Researcher: A lone arginine sits among glutamates and hydrophobic side chains at this site on 7,8-dihydroneopterin aldolase from Bacillales.

The target sequence is: MDKIFVEGMRFYGYHGAYRAENELGQRFNADVVLEMDTRNAASTDELEDTVNYALVYSLAQEIIEGDAVQLVETLANRLADRLLEVFPPVQGVTVKVTKPDPPIHGHYNAVAVEVSRERRRNEH

The starting nanobody is: EVQLVESGGGVVQPGGSLRLSCVASRIGYRLEVVAWYRQTPGNQRDWLATITLDGQKWYADSVKGRFTVSRDNAKNTVYLQMNSLRPEDTALYYCRDLIRGYWGQGTLVTVSS

Predicted structure:
């Protein structure tokens, strides 16, 4: 299955289980991979046969810069589900949401959650 | 709080046509990605069509060729034109804002002799 990547989206949000996260906020990154057959779009050269990347960004922004939730898992799962709803030609999605500067003790680059969803196998 | 409002439902004979409209309750709220669904009692909502702000459109196979989704950006309104209506098209029809997840309350379409 062909893949479309929308990577390196950067947001600021107030998600987290700690009060300080909810009050001060922090950066969140999102990476999205959409799985669809691109051959029809390539043969027609029509925008309506592929995914508008600006809509992927808008949807990620609405979720990640919207109302605060406690878990990054919640953000990743919501975005994955919504991407399948918005783009009927997409057969699968992978969403990774990253906290680059998590307020936890230790020395690491980031913490992240990645989720994958597939549209049902024998559906259009 | 924003509410979507559907209108244009009613009773029509088989073979007839109806045009549904979808608007937002708040002035200044821009509909970006809107989808139409329908629901019969005891069943899940069925996706029918989606339209984006820049005019991309998708249709379910069950309505392709009979239903057309469109929008008038000056009026911030999305339409569903339903032609060649059949008794099995009888349902409660909903619009949904797919970016923010808002639903309307639905408009009833009845297709009967």
């Amino acid at each position: 299955m062909d893949k479309i990547f929308v990577e390196g989206m950067r947001f600021y949000g107030y998600h987290g289980a700690y009060r300080a996260e909810n009050e001060l906020g922090q950066r969140f990154n999102a990476d999205v991979v959409l799985e669809m057959d691109t051959r029809n779009a390539a043969s027609t050269d029509e925008l309506e046969d592929t995914v508008n990347y600006a809509l992927v960004y808008s949807l990620a922004q609405e979720i990640i810069e919207g109302d605060a939730v406690q878990l990054v898992e919640t953000l990743a799962n919501r975005l994955a589900d919504r991407l399948l709803e918005v783009f009927p030609p997409v057969q699968g999605v992978t969403v990774k949401v990253t906290k680059p500067d998590p307020p936890i003790h230790g020395h690491y680059n980031a913490v992240a959650v990645e989720v994958s969803r597939e549209r049902r196998r024998n559906e259009h | 709080e924003v509410q979507l409002v559907e209108s244009g439902g009613g009773v029509v004979q088989p073979g007839g046509s109806l045009r549904l409209s979808c608007v937002a309750s708040r002035i200044g709220y821009r509909l970006e990605v809107v989808a139409w669904y329908r629901q019969t009692p005891g069943n899940q909502r069925d996706w029918l069509a989606t339209i984006t702000l820049d005019g991309q459109k998708w249709y379910a196979d069950s309505v392709k060729g009979r239903f057309t989704v469109s929008r008038d950006n000056a009026k911030n309104t999305v339409y569903l034109q339903m032609n060649s209506l059949r008794p099995e098209d009888t349902a409660l029809y909903y619009c949904r804002d797919l970016i923010r997840g808002y639903w309307g309350q639905g408009t009833l379409v009845t297709v009967s002799s």

Modeller: Every structure and binding outcome here is a computational prediction, not a measurement. Mutations are always in the nanobody, and each mutant is compared with the parent, the best design so far.

Researcher: In CDR3, Ile99 lies against target Leu59 and Glu62, and its backbone hydrogen-bonds to Arg82. What does Ile99→Ala do?

Modeller: It is predicted to impair binding severely. No reliable binding arrangement emerges, probably because alanine is too small to cover the hydrophobic surface around target Leu59.

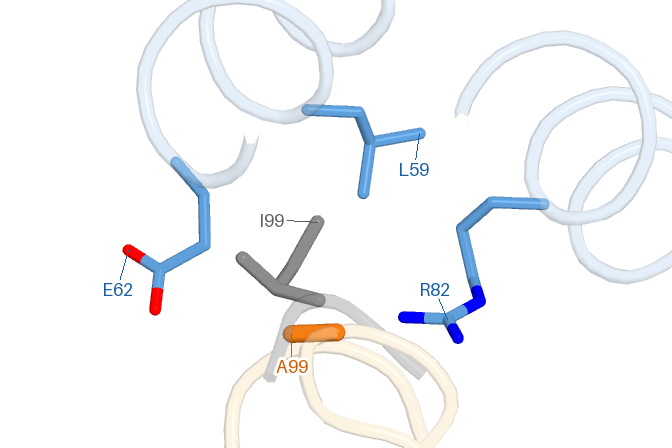
Ile99→Ala, with the old side chain gray, the new one orange, and target Leu59, Glu62 and Arg82 blue. Dashes in these pictures mark polar contacts in a single prediction; the text counts only contacts that most of the models share.

Researcher: Nearby Gly101 only grazes target Arg82. What about Gly101→Glu?

Modeller: That comes out ahead in the prediction and becomes the parent. The glutamate rests against Arg82 and forms a salt bridge, the likely source of the gain. Binder Glu32 and Val33 also pick up contacts, while Ile99 loses its backbone hydrogen bond.

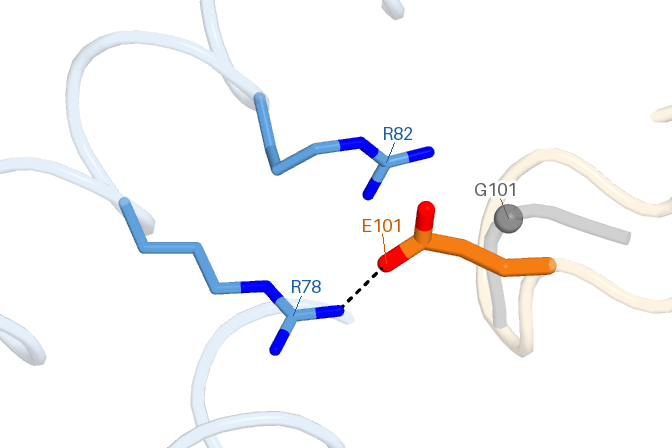
Gly101→Glu beside target Arg78 and Arg82.

Researcher: Glu32 in CDR1 now touches target Leu55 and hydrogen-bonds to Ser58. How does Glu32→Leu fare?

Modeller: The mutant is less likely to bind, by the model. Leucine only brushes Ser58 and cannot hydrogen-bond to its hydroxyl, which may account for the cost.

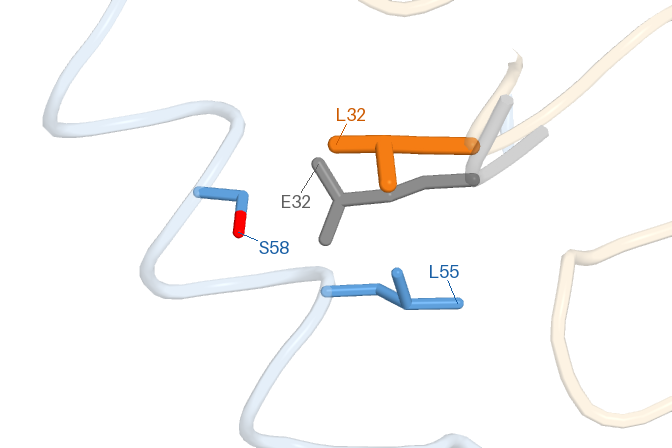
Glu32→Leu with target Leu55 and Ser58.

Researcher: And Asp54→Thr in CDR2, where the aspartate hydrogen-bonds to target Asn52?

Modeller: It is predicted to be deleterious. Threonine hardly reaches target Glu48 and Asn52, and the bond disappears, as does the one from binder Glu32 to Ser58. The branched side chain presumably places its oxygen less well.

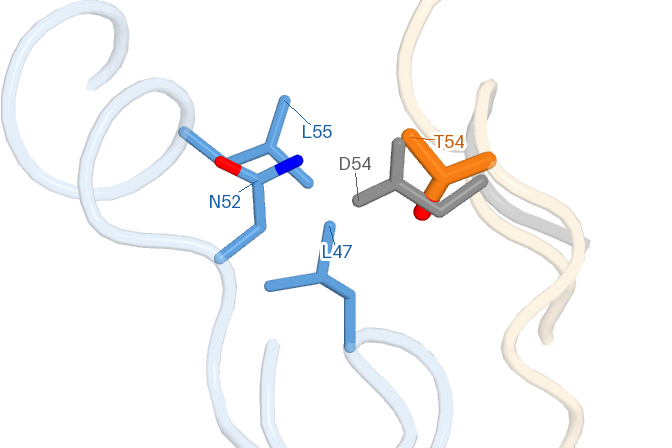
Asp54→Thr near target Leu47, Asn52 and Leu55.

Researcher: Leu98 contacts target Val86 and bonds to Arg82 through its backbone, while Ile99 now sits on target Ser58 and Leu59. What of Leu98→Ala/Ile99→Met?

Modeller: The pair comes out behind in the prediction. Alanine touches target Glu85 and Val86 without the backbone bond, and methionine adds Val86 to isoleucine's partners. Binder Glu32 and Arg100 lose contacts, so the loop may sit differently, but neither mutation can be blamed alone.

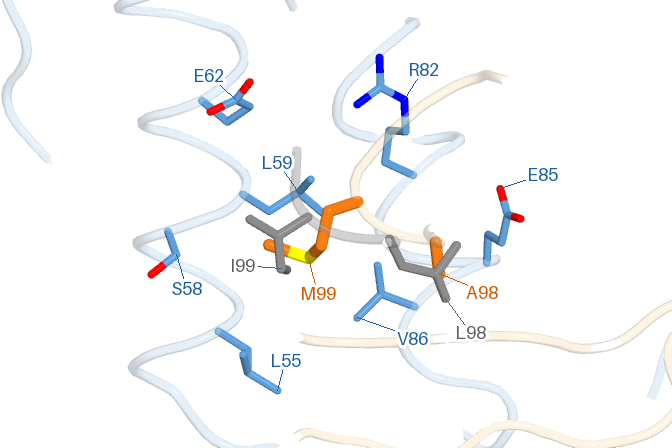
Leu98→Ala/Ile99→Met among target Ser58, Leu59, Arg82, Glu85 and Val86.

Researcher: Take Arg30→Ile/Gln56→Ala. Arg30 in CDR1 has no lasting target contact, while Gln56 in CDR2 touches target Glu48 and hydrogen-bonds to the backbone of Glu48 and Thr50.

Modeller: This mutant is far more likely to bind, by the model, and both mutations carry forward. Ile30 has no stable partner either, Ala56 touches Glu48 without the hydrogen bonds, and binder Asp54 gains contact with target Leu47. A smaller residue might let CDR2 settle closer, but the contacts explain neither the size of the gain nor which mutation supplies it.

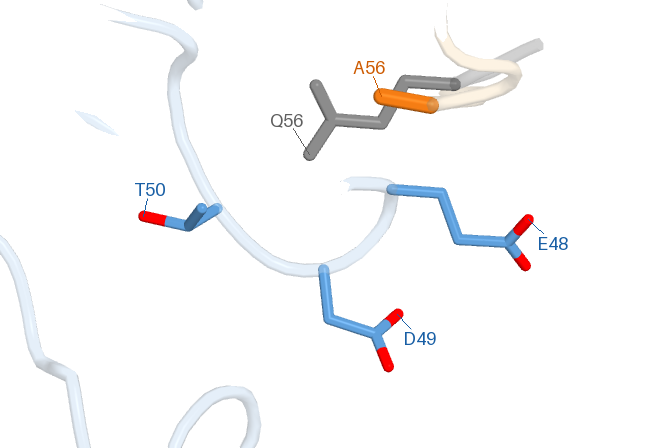
Gln56→Ala beside target Glu48, Asp49 and Thr50.

Researcher: What about Glu32→Leu/Gly55→His? Glu32 still meets target Leu55 and Ser58, and Gly55 in CDR2 skims target Glu48.

Modeller: The combination is predicted to be neutral, so the parent stays. Leu32 only grazes those two helix residues, and His55 scarcely meets Glu48. The contacts don't explain why the earlier cost of Glu32→Leu is absent.

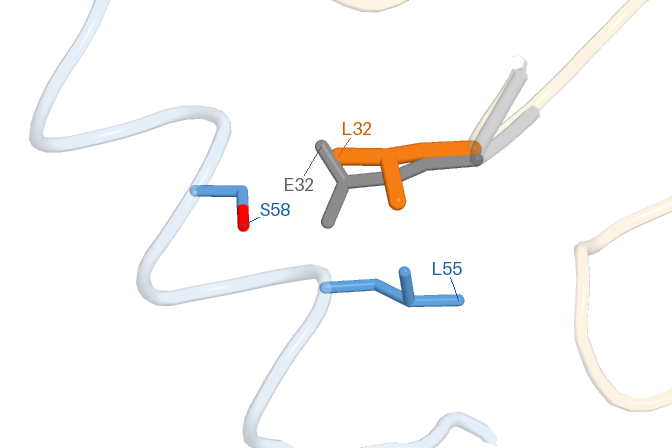
Glu32→Leu facing target Leu55 and Ser58.

Researcher: Trp58 in CDR2 lies across target Phe87, Pro88 and Pro89. What happens with Trp58→Val?

Modeller: It comes out far behind in the prediction, with no dependable placement on the target. Aromatic faces stack well against proline rings, and valine probably cannot replace that broad surface.

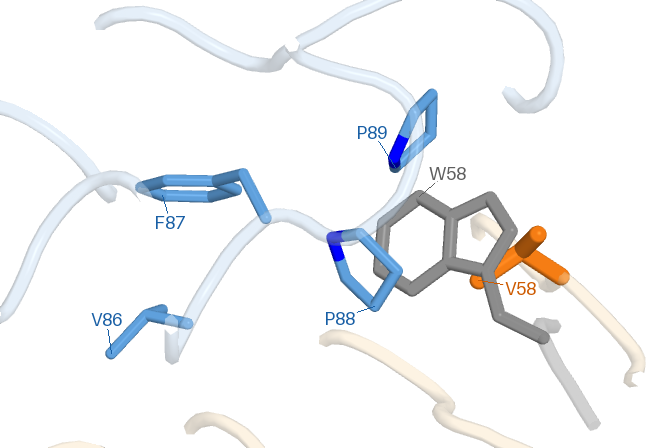
Trp58→Val with target Val86, Phe87, Pro88 and Pro89.

Researcher: And Arg100→Gly? This CDR3 arginine leans on target Glu62 and forms a salt bridge with it.

Modeller: The mutation is predicted to impair binding. Glycine keeps only a trace of contact with Glu62, so the likely cost is losing both the charge pair and the packing.

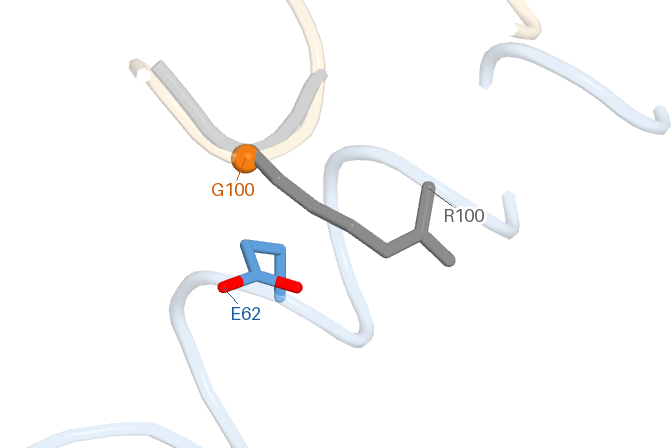
Arg100→Gly opposite target Glu62.

Researcher: Arg100→Lys/Glu101→Met changes the residues that pack and pair with target Glu62 and Arg82, respectively. How does it compare?

Modeller: By the model, it is less likely to bind. Lysine keeps the Glu62 salt bridge without the packing, and methionine keeps the Arg82 packing without the bridge. Each position may need both, though their effects aren't separated here.

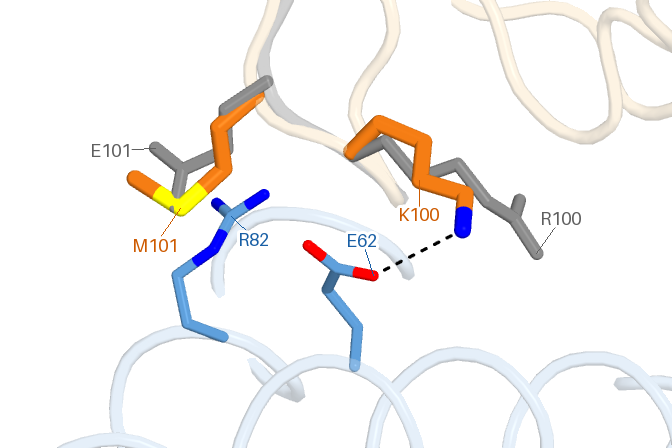
Arg100→Lys/Glu101→Met with target Glu62 and Arg82.

Researcher: What about Gly55→Ser, at the glycine that just brushes target Glu48?

Modeller: It comes out level in the prediction and isn't kept. Serine's contact with Glu48 is equally faint, suggesting a position with room to spare and little to grip.

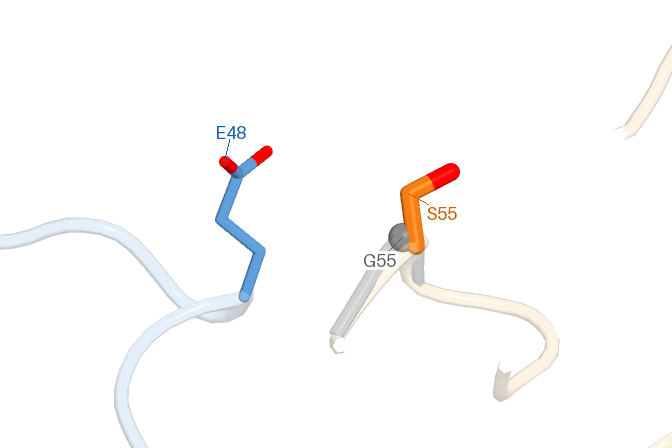
Gly55→Ser near target Glu48.

Researcher: Ala56 touches target Glu48, and Arg100 holds target Glu62. What does Ala56→His/Arg100→His do?

Modeller: It is predicted to be strongly deleterious. His56 contacts target Leu47, Glu48 and Thr50 and hydrogen-bonds to their backbone, but binder Asp54 loses Leu47. His100 touches Glu62 without a salt bridge, as expected of a mostly uncharged side chain. The lost charge, the added bulk in CDR2, or both may outweigh the new bonds.

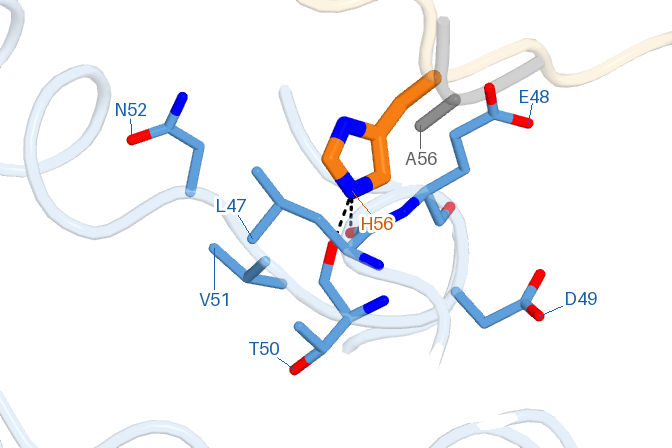
Ala56→His along the target stretch from Leu47 to Asn52.

Researcher: Consider Glu32→Leu/Asp54→Glu. Glu32 touches target Leu55 and bonds to Ser58, while Asp54 touches target Leu47 and bonds to Asn52.

Modeller: That mutant falls behind the parent in the prediction. Leu32 makes only glancing contacts, and Glu54 still touches Leu47 and Asn52, but both hydrogen bonds are gone. Glutamate keeps the charge yet may be too long for aspartate's bonding geometry. Either mutation could contribute.

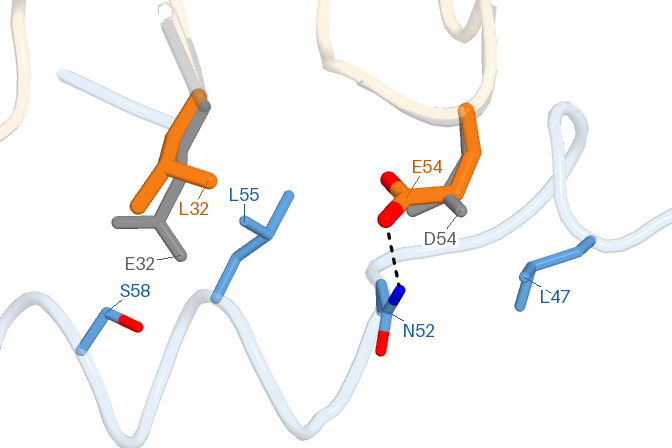
Glu32→Leu/Asp54→Glu with target Leu47, Asn52, Leu55 and Ser58.

Researcher: And Ile99→Thr/Arg100→Lys, where isoleucine covers target Ser58 and Leu59 and arginine pairs with Glu62?

Modeller: Binding is much less likely, by the model, which finds no convincing complex. Lysine can keep the salt bridge in another mutant, so I suspect the smaller, more polar threonine, although this pair doesn't isolate it.

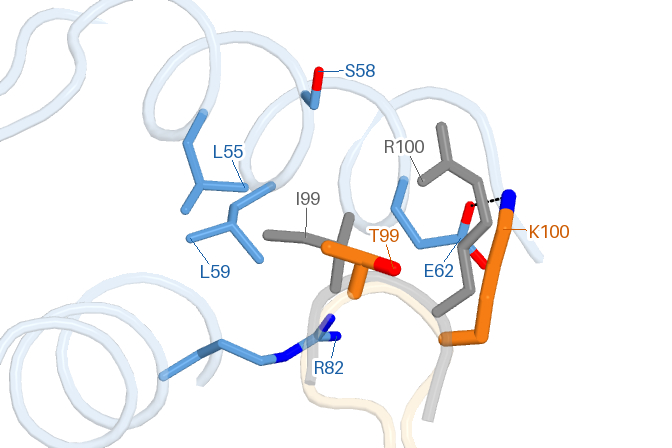
Ile99→Thr/Arg100→Lys beside target Leu55, Ser58, Leu59, Glu62 and Arg82.

Researcher: Asp54 rests on target Leu47 and Asn52, hydrogen-bonding to the latter. How about Asp54→Trp?

Modeller: Predicted binding is impaired. Tryptophan spreads over target Leu47, Asn52, Ala54 and Leu55 but makes no hydrogen bond. Threonine and glutamate lose that bond too, which suggests it matters more than added surface.

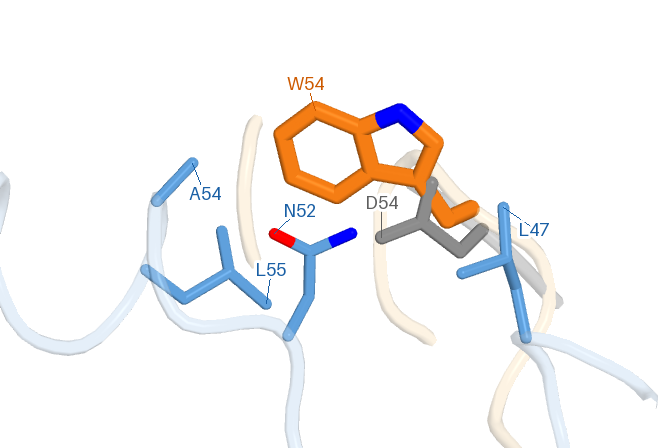
Asp54→Trp against target Leu47, Asn52, Ala54 and Leu55.

Researcher: What follows from Gly55→Lys/Ile99→Glu? The glycine skims target Glu48, and the isoleucine lies on Ser58 and Leu59.

Modeller: The mutant lands far behind in the prediction, and its position on the target is uncertain. Since binder position 55 tolerates serine, the likelier cause is a charged glutamate against hydrophobic target Leu59, close to the like charge of Glu62.

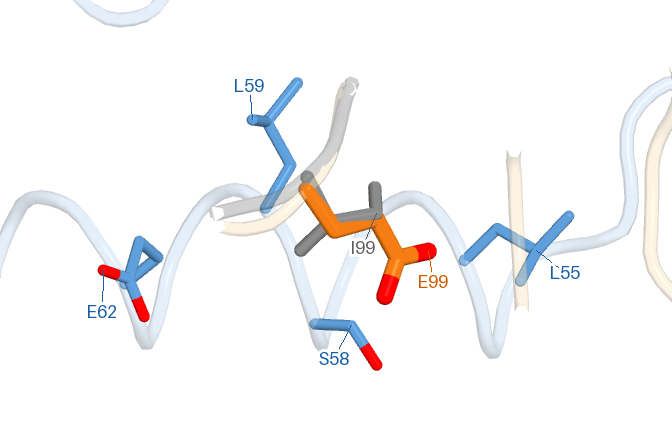
Ile99→Glu, laid onto the parent's pose, with target Leu55, Ser58, Leu59 and Glu62.

Researcher: And Gly55→Val/Glu101→Tyr, changing that glycine near target Glu48 and the glutamate paired with target Arg82?

Modeller: Together they are predicted to be deleterious. Valine hardly meets Glu48. Tyrosine lies against target Arg82 and Glu85 and hydrogen-bonds to Glu85, as does binder Tyr37. Binder Ile99 regains its backbone bond, and binder Arg96 no longer sits close to Arg82. These gains apparently fail to repay the lost salt bridge, though valine may share the cost.

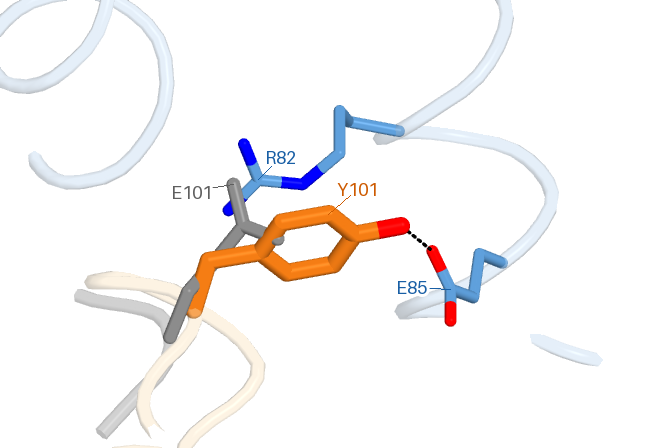
Glu101→Tyr with target Arg82 and Glu85.

Researcher: Leu53 in CDR2 has no consistent target partner, while Leu98 touches target Val86 and bonds to Arg82. What does Leu53→Ile/Leu98→Met give?

Modeller: It is predicted to improve binding and becomes the parent. Ile53 lightly brushes target Leu55. Met98 keeps the backbone bond and covers target Glu85 as well as Val86. Its longer, flexible chain may fit this helix better, but the credit belongs to the pair.

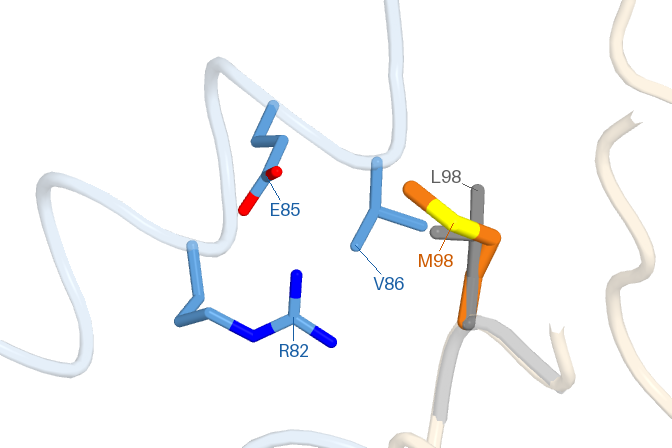
Leu98→Met beside target Arg82, Glu85 and Val86.

Researcher: What about Gly55→Tyr/Arg96→Pro? Gly55 grazes target Glu48, and Arg96 in CDR3 forms a salt bridge with target Glu85 while sitting near the like-charged Arg82.

Modeller: The model rates it about as likely to bind, so the parent stays. Tyr55 scarcely reaches Glu48, Pro96 has no persistent contact, and binder Trp58 adds target Val51. Losing an attraction and a repulsion together may roughly cancel.

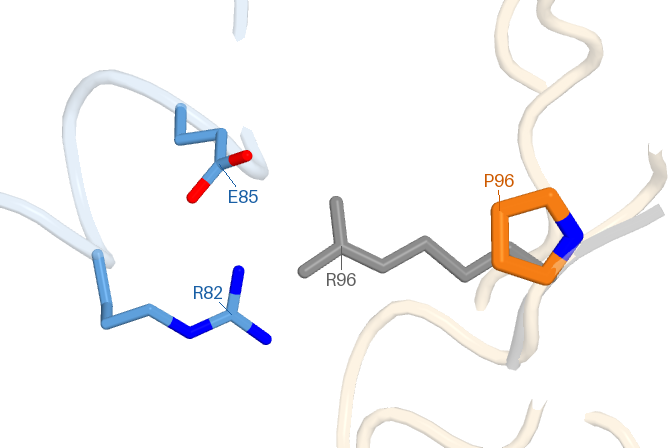
Arg96→Pro near target Arg82 and Glu85.

Researcher: Which design is best overall?

Modeller: The one carrying Arg30→Ile/Leu53→Ile/Gln56→Ala/Leu98→Met/Gly101→Glu. It comes out far ahead of the start in the prediction, with a confidently modelled interface.

Its sequence is: EVQLVESGGGVVQPGGSLRLSCVASRIGYILEVVAWYRQTPGNQRDWLATITIDGAKWYADSVKGRFTVSRDNAKNTVYLQMNSLRPEDTALYYCRDMIREYWGQGTLVTVSS

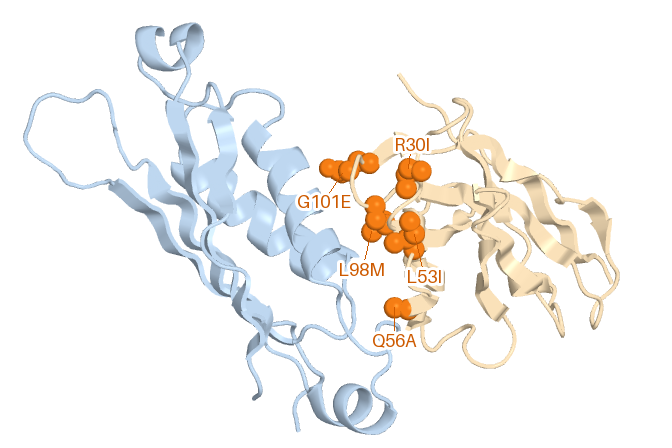
The final complex, with the target pale blue, the binder pale orange, and side chains that differ from the start as orange spheres.

Researcher: So what does this target want from a binder?

Modeller: The predictions favor two hydrophobic anchors: a broad aromatic, Trp58, over target Phe87, Pro88 and Pro89, and an aliphatic Ile99 on target Ser58 and Leu59. Beside Ile99 they favor complementary charges that also pack, with Arg100 against target Glu62 and Glu101 against target Arg82.

They also favor the short Asp54 for its hydrogen bond to target Asn52 and, less consistently, Glu32 for its bond to target Ser58. A small Ala56 and a flexible Met98 belong to favorable pairs, with Ile30 and Ile53 respectively. Binder position 55 appears tolerant, and 96 may be. Binder Val33, Trp47 and Thr52 add packing but are untested.

The predictions argue against shrinking either anchor, making position 99 polar, removing the charges at 100 and 101, or trading a well-placed hydrogen bond at 54 for more bulk.